The starting design is a nanobody modelled against a Dabb family protein from Pseudomonadota. It lies along a helical stretch of the target and the neighbouring loop, using all three CDRs and part of its framework.

Target sequence: MVSKKALTLAFAAALFAQAAQADIQHIVVVKYQANTDAGTKADIAKRFLALKDVAKRDGQPYIVSITGGRAISKEGFDQQLEQAFIVTFKNAADRDYFVGKPYRNTMDPDHLALATIVEPLLHRDVDGKVTGLFVFDFNDGAER

Starting nanobody: EVQLVESGGGLVQAGGSLRLSCVASGIDFDDNIMAWYRQPPGNERDWVATIDNKHTLYADSVKGRFTVSRDNAKNTLYLQMNSLEPEDTATYYCWDYDEDIWGQGTLVTVSS

Folding the sequences together gives this model.
């Protein structure tokens, strides 16, 4: 006969272990310097999307999904940004691992390799400030 | 003000070695992602190597020959270049990823 205490504790532990956590959507939108050729932009997009399968945390894939593509809106509200990616993480810890600073001092090494290639190609203003990078994170279903 | 100053470039024969230094001022160096790039004559800047607190990463063309390292007490980034080839001829730049600041470069010429 299974103890009522043992069953109750197992049930309560399972409930706490199953606490739902909203996915994090990490949006990255880029604009390149004007002389960046289309082949380079396409290769970067391919490599970014491949991170879903290539990037590992403790030897295991951790990215839920990556979607992305070229800007196609003709409404005039995309601020001339050229490519967008949406990276889905199951929790903040995986997002922090991917991103690095300001959350962690190191980032995913597969992301780091791509980031160091991409950063110098981003559009900049006349003062050299990056203007071709937009990043926005939100929790699914969070209200404000 | 953040500044990066490269040194250690020069003329070297193929097969030789050089060690480049990049001294940083005005930043907390030991937390920053740092990188080396090079610009061959008449070409665009190419990525060479990146270092953060945990990782070193290299372009395929230099892997096994170049080593990036840093000495946080001296606020200095290094690039040890071994088995140099004429194709390694370039101006070498250090770059602080977090501050988005470049040094002025140091010229390396590898003669055949």
């Amino acid at each position: 006969m299974v103890s009522k205490k043992a069953l109750t504790l197992a049930f309560a532990a399972a409930l706490f272990a199953q606490a739902a956590q909203a996915d994090i959507q990490h949006i990255v939108v880029v604009k390149y310097q004007a002389n960046t050729d289309a082949g380079t932009k396409a290769d970067i997009a391919k490599r970014f999307l491949a991170l879903k399968d290539v990037a590992k945390r403790d030897g295991q894939p951790y990215i839920v999904s990556i979607t992305g593509g070229r800007a196609i809106s003709k409404e005039g509200f995309d601020q001339q940004l050229e490519q967008a990616f949406i990276v889905t993480f199951k929790n903040a810890a995986d997002r922090d691992y991917f991103v690095g600073k300001p959350y962690r001092n190191t980032m995913d090494p597969d992301h780091l390799a791509l980031a160091t290639i991409v950063e110098p190609l981003l559009h900049r203003d006349v003062d050299g400030k990056v203007t071709g990078l937009f990043v926005f994170d939100f929790n699914d279903g969070a209200e404000r | 003000e953040v500044q990066l100053v490269e040194s250690g470039g020069g003329l070297v024969q193929a097969g030789g070695s050089l060690r480049l230094s990049c001294v940083a001022s005005g930043i907390d160096f030991d937390d920053n992602i740092m990188a080396w790039y090079r610009q061959p004559p008449g070409n665009e800047r190419d990525w060479v190597a990146t270092i953060d607190n945990k990782h070193t990463l290299y372009a395929d063309s230099v892997k096994g020959r170049f080593t990036v390292s840093r000495d946080n007490a001296k606020n200095t980034l290094y690039l040890q270049m071994n088995s140099l080839e004429p194709e390694d001829t370039a101006t070498y730049y250090c770059w602080d990823y977090d501050e988005d600041i470049w040094g002025q470069g140091t010229l390396v010429t590898v003669s055949s």

Residues are numbered sequentially along each chain, not by an antibody scheme. The binder's CDR2 covers target Thr106 to Ala113, its framework aromatics and CDR3 meet target Ala115 to Pro120, and its CDR1 and CDR3 both reach target Lys101. All structures and binding effects here are computed predictions, not experimental measurements.

Q: What does p.Leu57Ile do in CDR2, where the binder's leucine rests on target Leu112 and Ala113?

A: The variant is predicted to bind more tightly than the start and becomes the current lead. Isoleucine keeps both contacts. Binder Asp52 gains a hydrogen bond to the target's Met107 backbone, while CDR1 loses one each to target Asn105 and Lys101. The branched side chain may seat CDR2 better on this nonpolar patch.

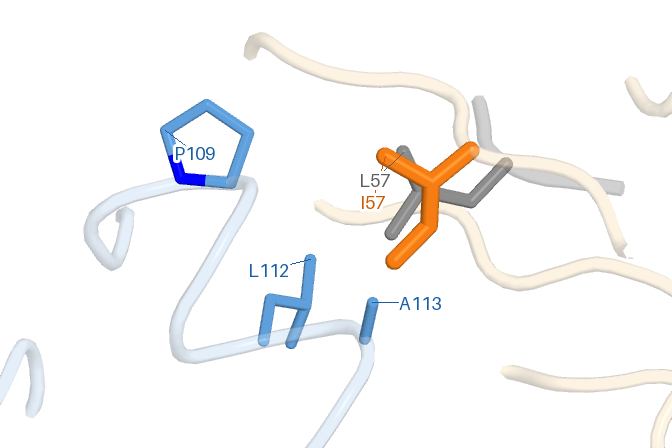
The p.Leu57Ile site beside target Pro109, Leu112 and Ala113, with the old side chain gray, the new one orange and target residues blue. Dashes in these pictures mark polar contacts in a single prediction; the description keeps to bonds found in a majority of the models.

Q: Binder Tyr97, in CDR3, lies against target Ala115, Thr116 and Glu119. What follows from p.Tyr97Phe?

A: Predicted binding is essentially unchanged, and the current lead stays. Phenylalanine touches the same three residues, suggesting that the hydroxyl contributes little.

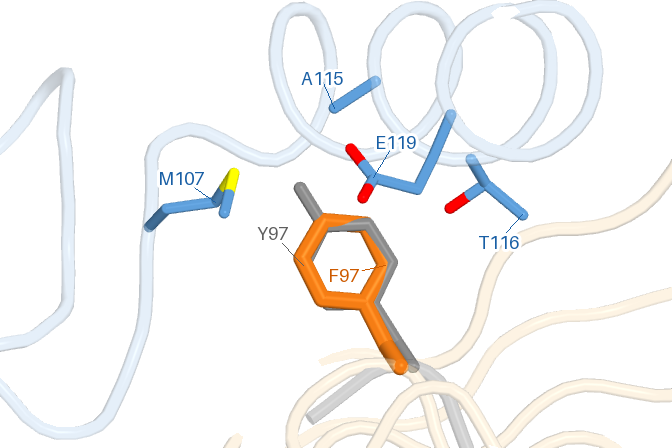
The p.Tyr97Phe edit with target Met107, Ala115, Thr116 and Glu119.

Q: How does p.Asn32Arg fare, at a CDR1 position that only grazes target Lys101?

A: This design is predicted to bind much more weakly and is dropped. It has no reliable pose from which to read contacts, but a long, positive side chain beside a lysine could bring both crowding and repulsion.

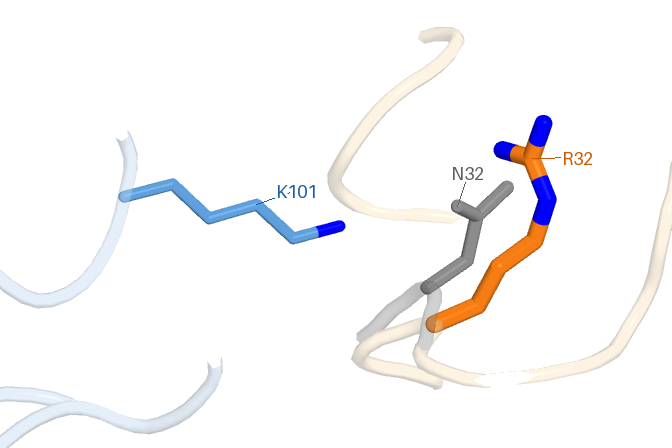
The p.Asn32Arg edit near target Lys101.

Q: What about p.Tyr97Val with p.Asp100Asn? The binder's tyrosine covers target Ala115, Thr116 and Glu119, and its aspartate forms a salt bridge with target Arg124 while sitting near the similarly charged Glu119.

A: The pair is predicted to bind more weakly, so neither edit is kept. Asn100 hydrogen-bonds to target Arg124, but Val97 makes no lasting contact. Binder Asp52 loses its hydrogen bond, and binder Trp95 and Trp102 lose contact with target Thr116 and Pro120, respectively. Valine may be too short to reach the helix, though this step cannot separate the edits.

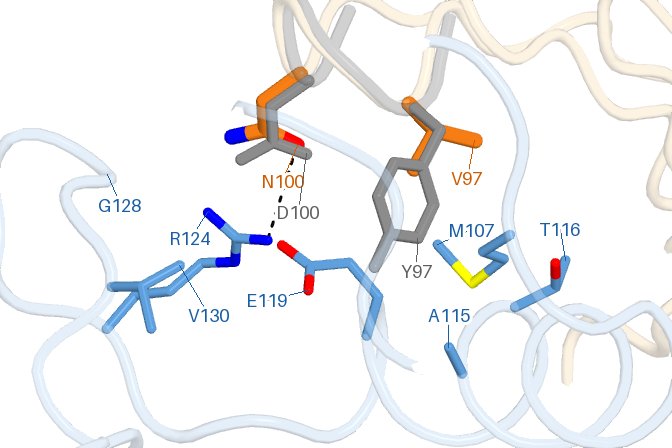
The p.Tyr97Val and p.Asp100Asn edits with target residues including Ala115, Thr116, Glu119 and Arg124.

Q: In CDR2, binder Asp52 touches target Thr106 and Leu112 and hydrogen-bonds to the Met107 backbone, while binder Lys54 leans on that threonine. What happens with p.Asp52Leu and p.Lys54Asn?

A: The design is predicted to bind far more weakly and is set aside. No dependable pose emerges. Leucine's side chain cannot make the aspartate's hydrogen bond, a plausible cost, but the other edit may also matter.

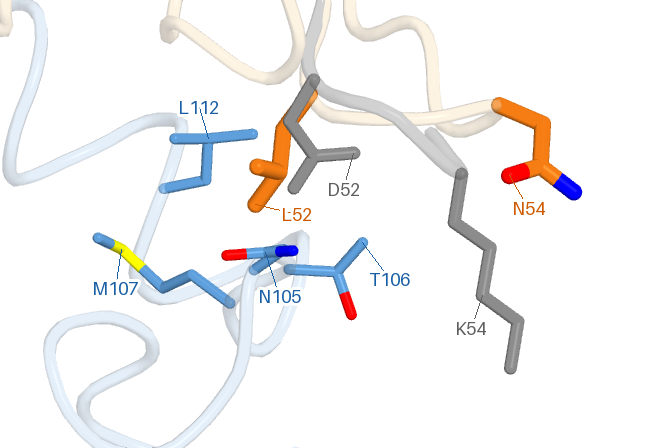
The p.Asp52Leu and p.Lys54Asn variant laid onto the earlier pose, beside target Asn105, Thr106, Met107 and Leu112.

Q: And p.Asp31Asn with p.Asp52Ser? Binder Asp31 touches target Asn105 and bonds to Lys101 through its own backbone, while binder Asp52 holds target Thr106, Met107 and Leu112.

A: These edits are also predicted to make the nanobody bind much more weakly, and they are discarded. The pose is uncertain. Serine may be too short to replace Asp52, and losing two negative charges near target Lys101 and its loop could hurt, but neither effect is isolated.

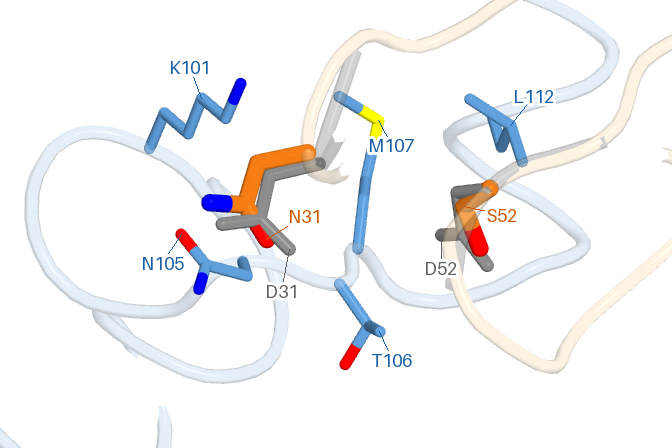
The p.Asp31Asn and p.Asp52Ser variant laid onto the earlier pose, with target Lys101, Asn105, Thr106, Met107 and Leu112.

Q: Binder Asn32 skims target Lys101, and binder Asp100 pairs with target Arg124 close to Glu119. What comes of p.Asn32Gln plus p.Asp100Asn?

A: This combination is predicted to bind more tightly, and both edits enter the current lead. Gln32 still only brushes the lysine, and Asn100 rests against the arginine without a salt bridge. Binder Asp52 and His55 gain hydrogen bonds to target Thr106, and binder Asn53 takes over from Asp31 in touching target Asn105, although binder Trp102 leaves target Pro120. Relief of repulsion from the target's glutamate may help, but neither edit can be credited alone.

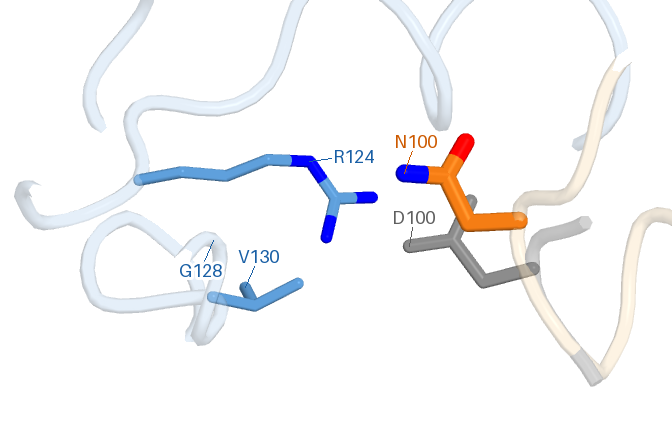
The p.Asp100Asn edit with target Arg124, Gly128 and Val130.

Q: What is the effect of p.Thr50Ala, where the binder's CDR2 threonine contacts target Leu112 and Thr116 and hydrogen-bonds to the latter?

A: Predicted to bind more tightly, this variant takes over as the current lead. Alanine still touches both residues. Binder Trp47 now hydrogen-bonds to target Thr116, binder Tyr37 gains a bond to the target's Ile117 backbone, and binder Trp102 returns to target Pro120. A few contacts go, including the bond from binder Asp52 to target Thr106. The smaller side chain probably lets the framework settle against the helix.

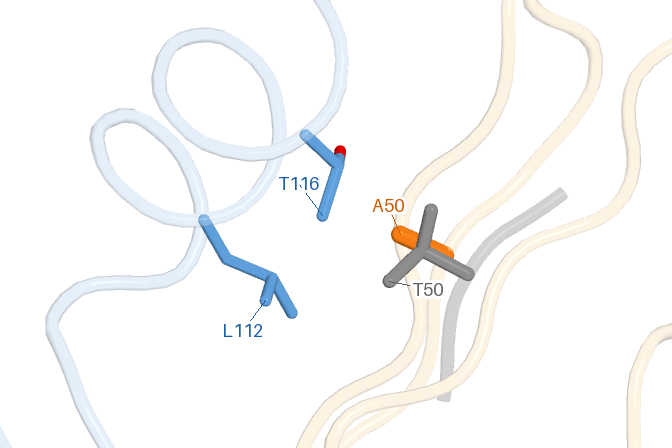
The p.Thr50Ala edit against target Leu112 and Thr116.

Q: How do p.Gln32Tyr and p.Ala50Gln perform together, given that binder Gln32 hardly meets target Lys101 and binder Ala50 faces target Leu112 and Thr116?

A: The result is predicted to bind far more weakly and goes no further. The model finds no convincing pose. Glutamine could overfill the space that suits alanine, though the tyrosine may share responsibility.

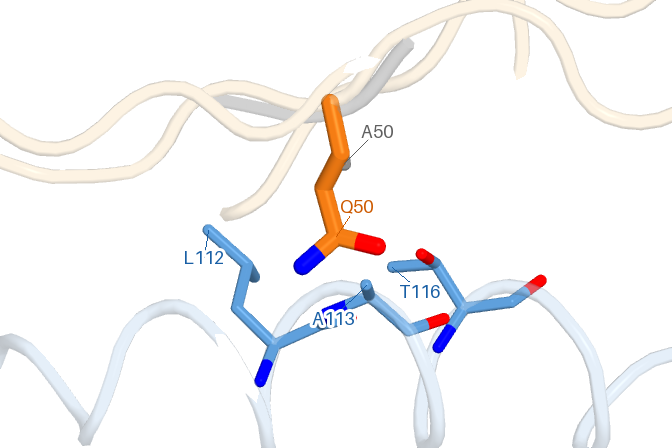
The p.Ala50Gln edit laid onto the earlier pose, facing target Leu112, Ala113 and Thr116.

Q: What does p.Gln32Trp do to the binder's faint contact with target Lys101?

A: The nanobody is predicted to bind more weakly, so glutamine stays. Tryptophan spreads over target Gly100, Lys101 and Asn105 to Met107, and CDR2 gains hydrogen bonds to target Thr106. However, binder Asp31 and Tyr37 lose their bonds to target Lys101 and Ile117, and binder Tyr97 leaves target Thr116. The bulky ring seems to gain its contacts by displacing more useful ones.

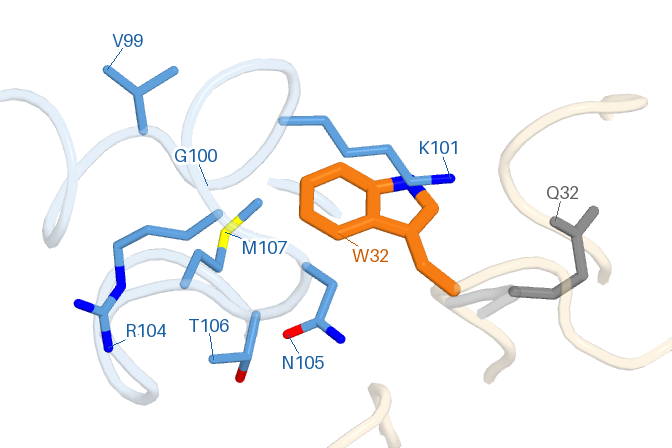
The p.Gln32Trp edit among target residues including Gly100, Lys101, Asn105, Thr106 and Met107.

Q: Binder His55 touches target Pro109 and hydrogen-bonds to the Met107 backbone, and binder Trp95 spans target Thr116, Glu119 and Pro120. What about p.His55Phe with p.Trp95Tyr?

A: The double variant is predicted to bind much more weakly and is not kept. Its placement is unresolved. Phenylalanine lacks histidine's hydrogen-bonding nitrogens, and tyrosine offers less surface than tryptophan, so either edit could be responsible.

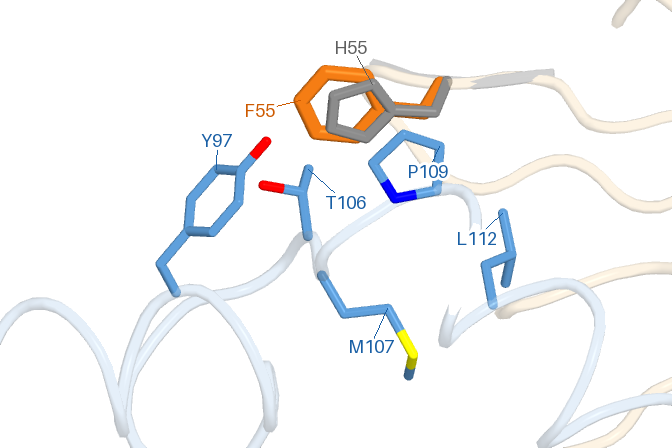
The p.His55Phe edit laid onto the earlier pose, near target Tyr97, Thr106, Met107, Pro109 and Leu112.

Q: What follows when p.Tyr97Lys replaces the binder ring that covers target Ala115, Thr116 and Glu119?

A: It is predicted to bind far more weakly, leaving the current lead in place. Lysine forms a salt bridge with target Glu119 and keeps Ala115 but gives up Thr116. Binder Asp31 gains a bond to target Asn105, yet binder Ile33 leaves target Leu112 and binder Tyr37 loses its bond to target Ile117. An exposed charge pair apparently cannot replace a well-fitted flat ring.

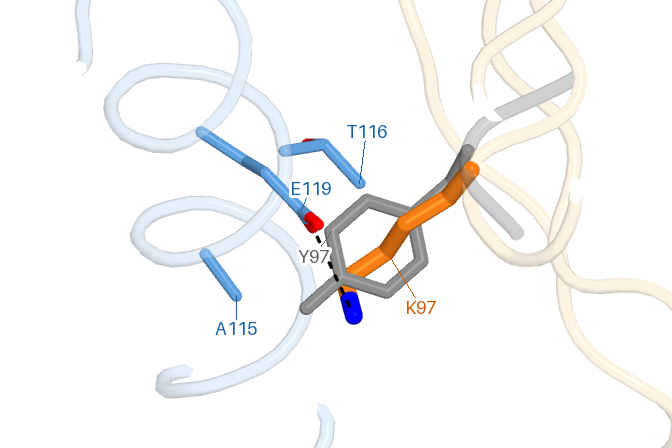
The p.Tyr97Lys edit with target Ala115, Thr116 and Glu119.

Q: What does p.Asp52Leu do alone, at the binder position that touches target Thr106 and Leu112 and bonds to the Met107 backbone?

A: This single edit is predicted to make the design bind much more weakly, and it is rejected. The nanobody adopts a different pose, with Leu52 against target Ile117. The aspartate's polar contact likely helps fix the binder's position.

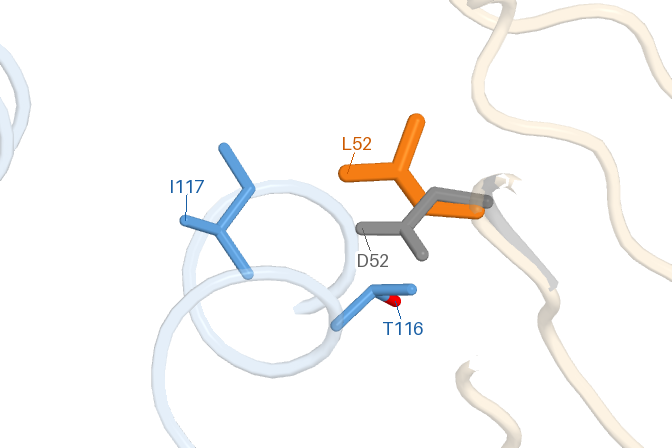
The p.Asp52Leu edit, with the old binder laid onto the new pose, near target Thr116 and Ile117.

Q: Binder Gln32 grazes target Lys101, and binder Tyr97 lies over target Ala115, Thr116 and Glu119. How do p.Gln32Tyr and p.Tyr97Phe fare as a pair?

A: Together they are predicted to bind more weakly, and neither carries forward. Both new residues keep the old contacts, but binder Tyr37 loses its bond to the target's Ile117 backbone. Since Phe97 is neutral in an earlier design, the bulk of Tyr32 is the likelier cause, though it is not tested alone.

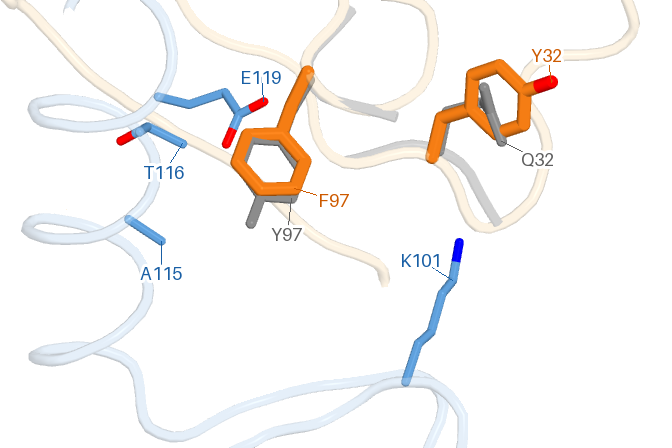
The p.Gln32Tyr and p.Tyr97Phe edits with target Lys101, Ala115, Thr116 and Glu119.

Q: What about p.Tyr97Trp, at the same binder position over target Ala115, Thr116 and Glu119?

A: The variant is predicted to bind far more weakly, so tyrosine remains. Tryptophan touches all three residues, but binder Ile33 loses target Leu112 and binder Tyr37 loses its bond to target Ile117. The larger ring may prop the surfaces apart.

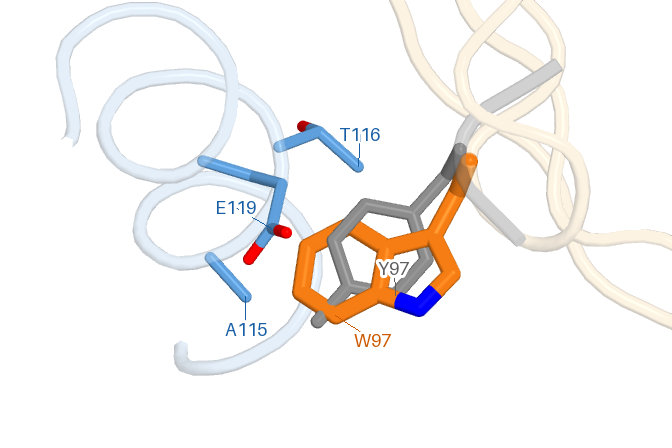
The p.Tyr97Trp edit over target Ala115, Thr116 and Glu119.

Q: In CDR1, binder Ile33 sits against target Leu112. What does p.Ile33Val change?

A: The design is predicted to bind about as tightly, and the current lead stands. Valine only lightly touches target Met107, Leu112 and Thr116, so this position appears to tolerate a little less bulk.

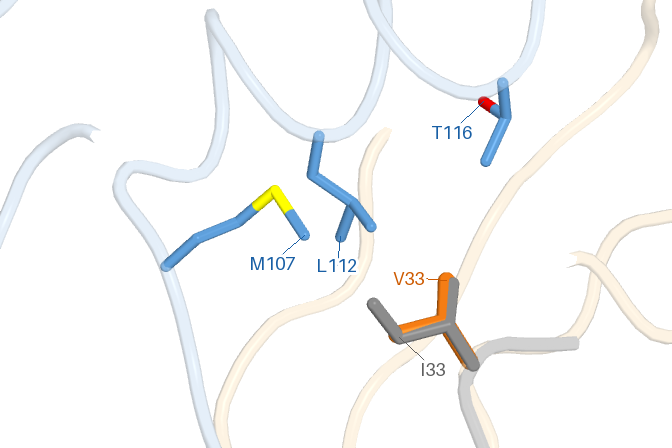
The p.Ile33Val edit near target Met107, Leu112 and Thr116.

Q: How does p.Ile57Phe fare where the binder's isoleucine meets target Leu112 and Ala113?

A: It is predicted to bind much more weakly and is dropped. No trustworthy pose is found. A rigid ring may simply be too large for a spot that accepts leucine and isoleucine.

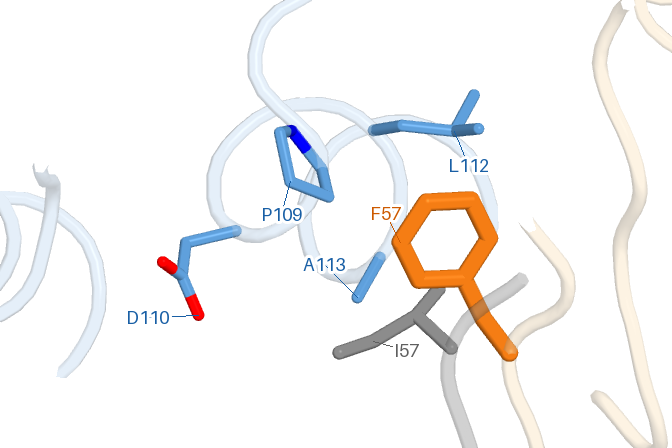
The p.Ile57Phe edit beside target Pro109, Asp110, Leu112 and Ala113.

The best design overall carries p.Asn32Gln, p.Thr50Ala, p.Leu57Ile and p.Asp100Asn. It is predicted to bind far more tightly than the start, with a confidently modelled interface.

Final nanobody: EVQLVESGGGLVQAGGSLRLSCVASGIDFDDQIMAWYRQPPGNERDWVAAIDNKHTIYADSVKGRFTVSRDNAKNTLYLQMNSLEPEDTATYYCWDYDENIWGQGTLVTVSS

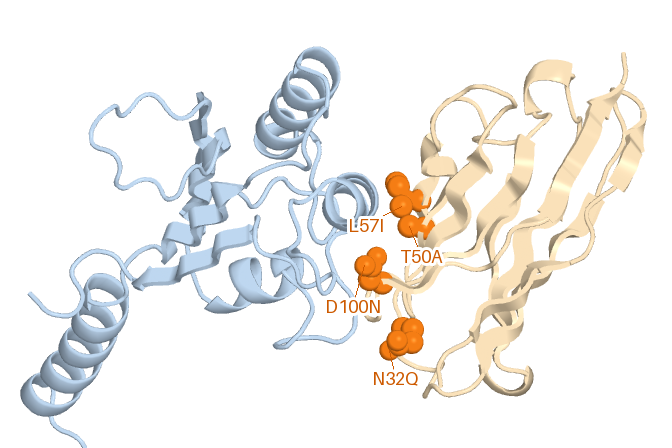
The whole final complex, with the target pale blue, the binder pale orange and side chains that differ from the start as orange spheres.

The predictions favor a close fit along the target helix from Leu112 to Pro120. On the binder, that means alanine at position 50, isoleucine at 57, isoleucine or valine at 33, and tyrosine or phenylalanine at 97. Binder Tyr37, Trp47, Trp95 and Trp102 complete this surface, with the first two adding hydrogen bonds.

At the target's loop, the models favor polar partners: binder Asp52 and His55 bond to the Met107 backbone, and binder Asp31 and Asp98 hold target Lys101. Neutral amides at binder positions 32 and 100 are favored as a pair. The predictions argue against replacing binder Asp52 with leucine, putting arginine or a large ring at 32, placing a ring at 57, or moving from a single aromatic ring at 97. Against this target, added contacts or a new salt bridge do not appear to pay when they disturb the fit along the helix.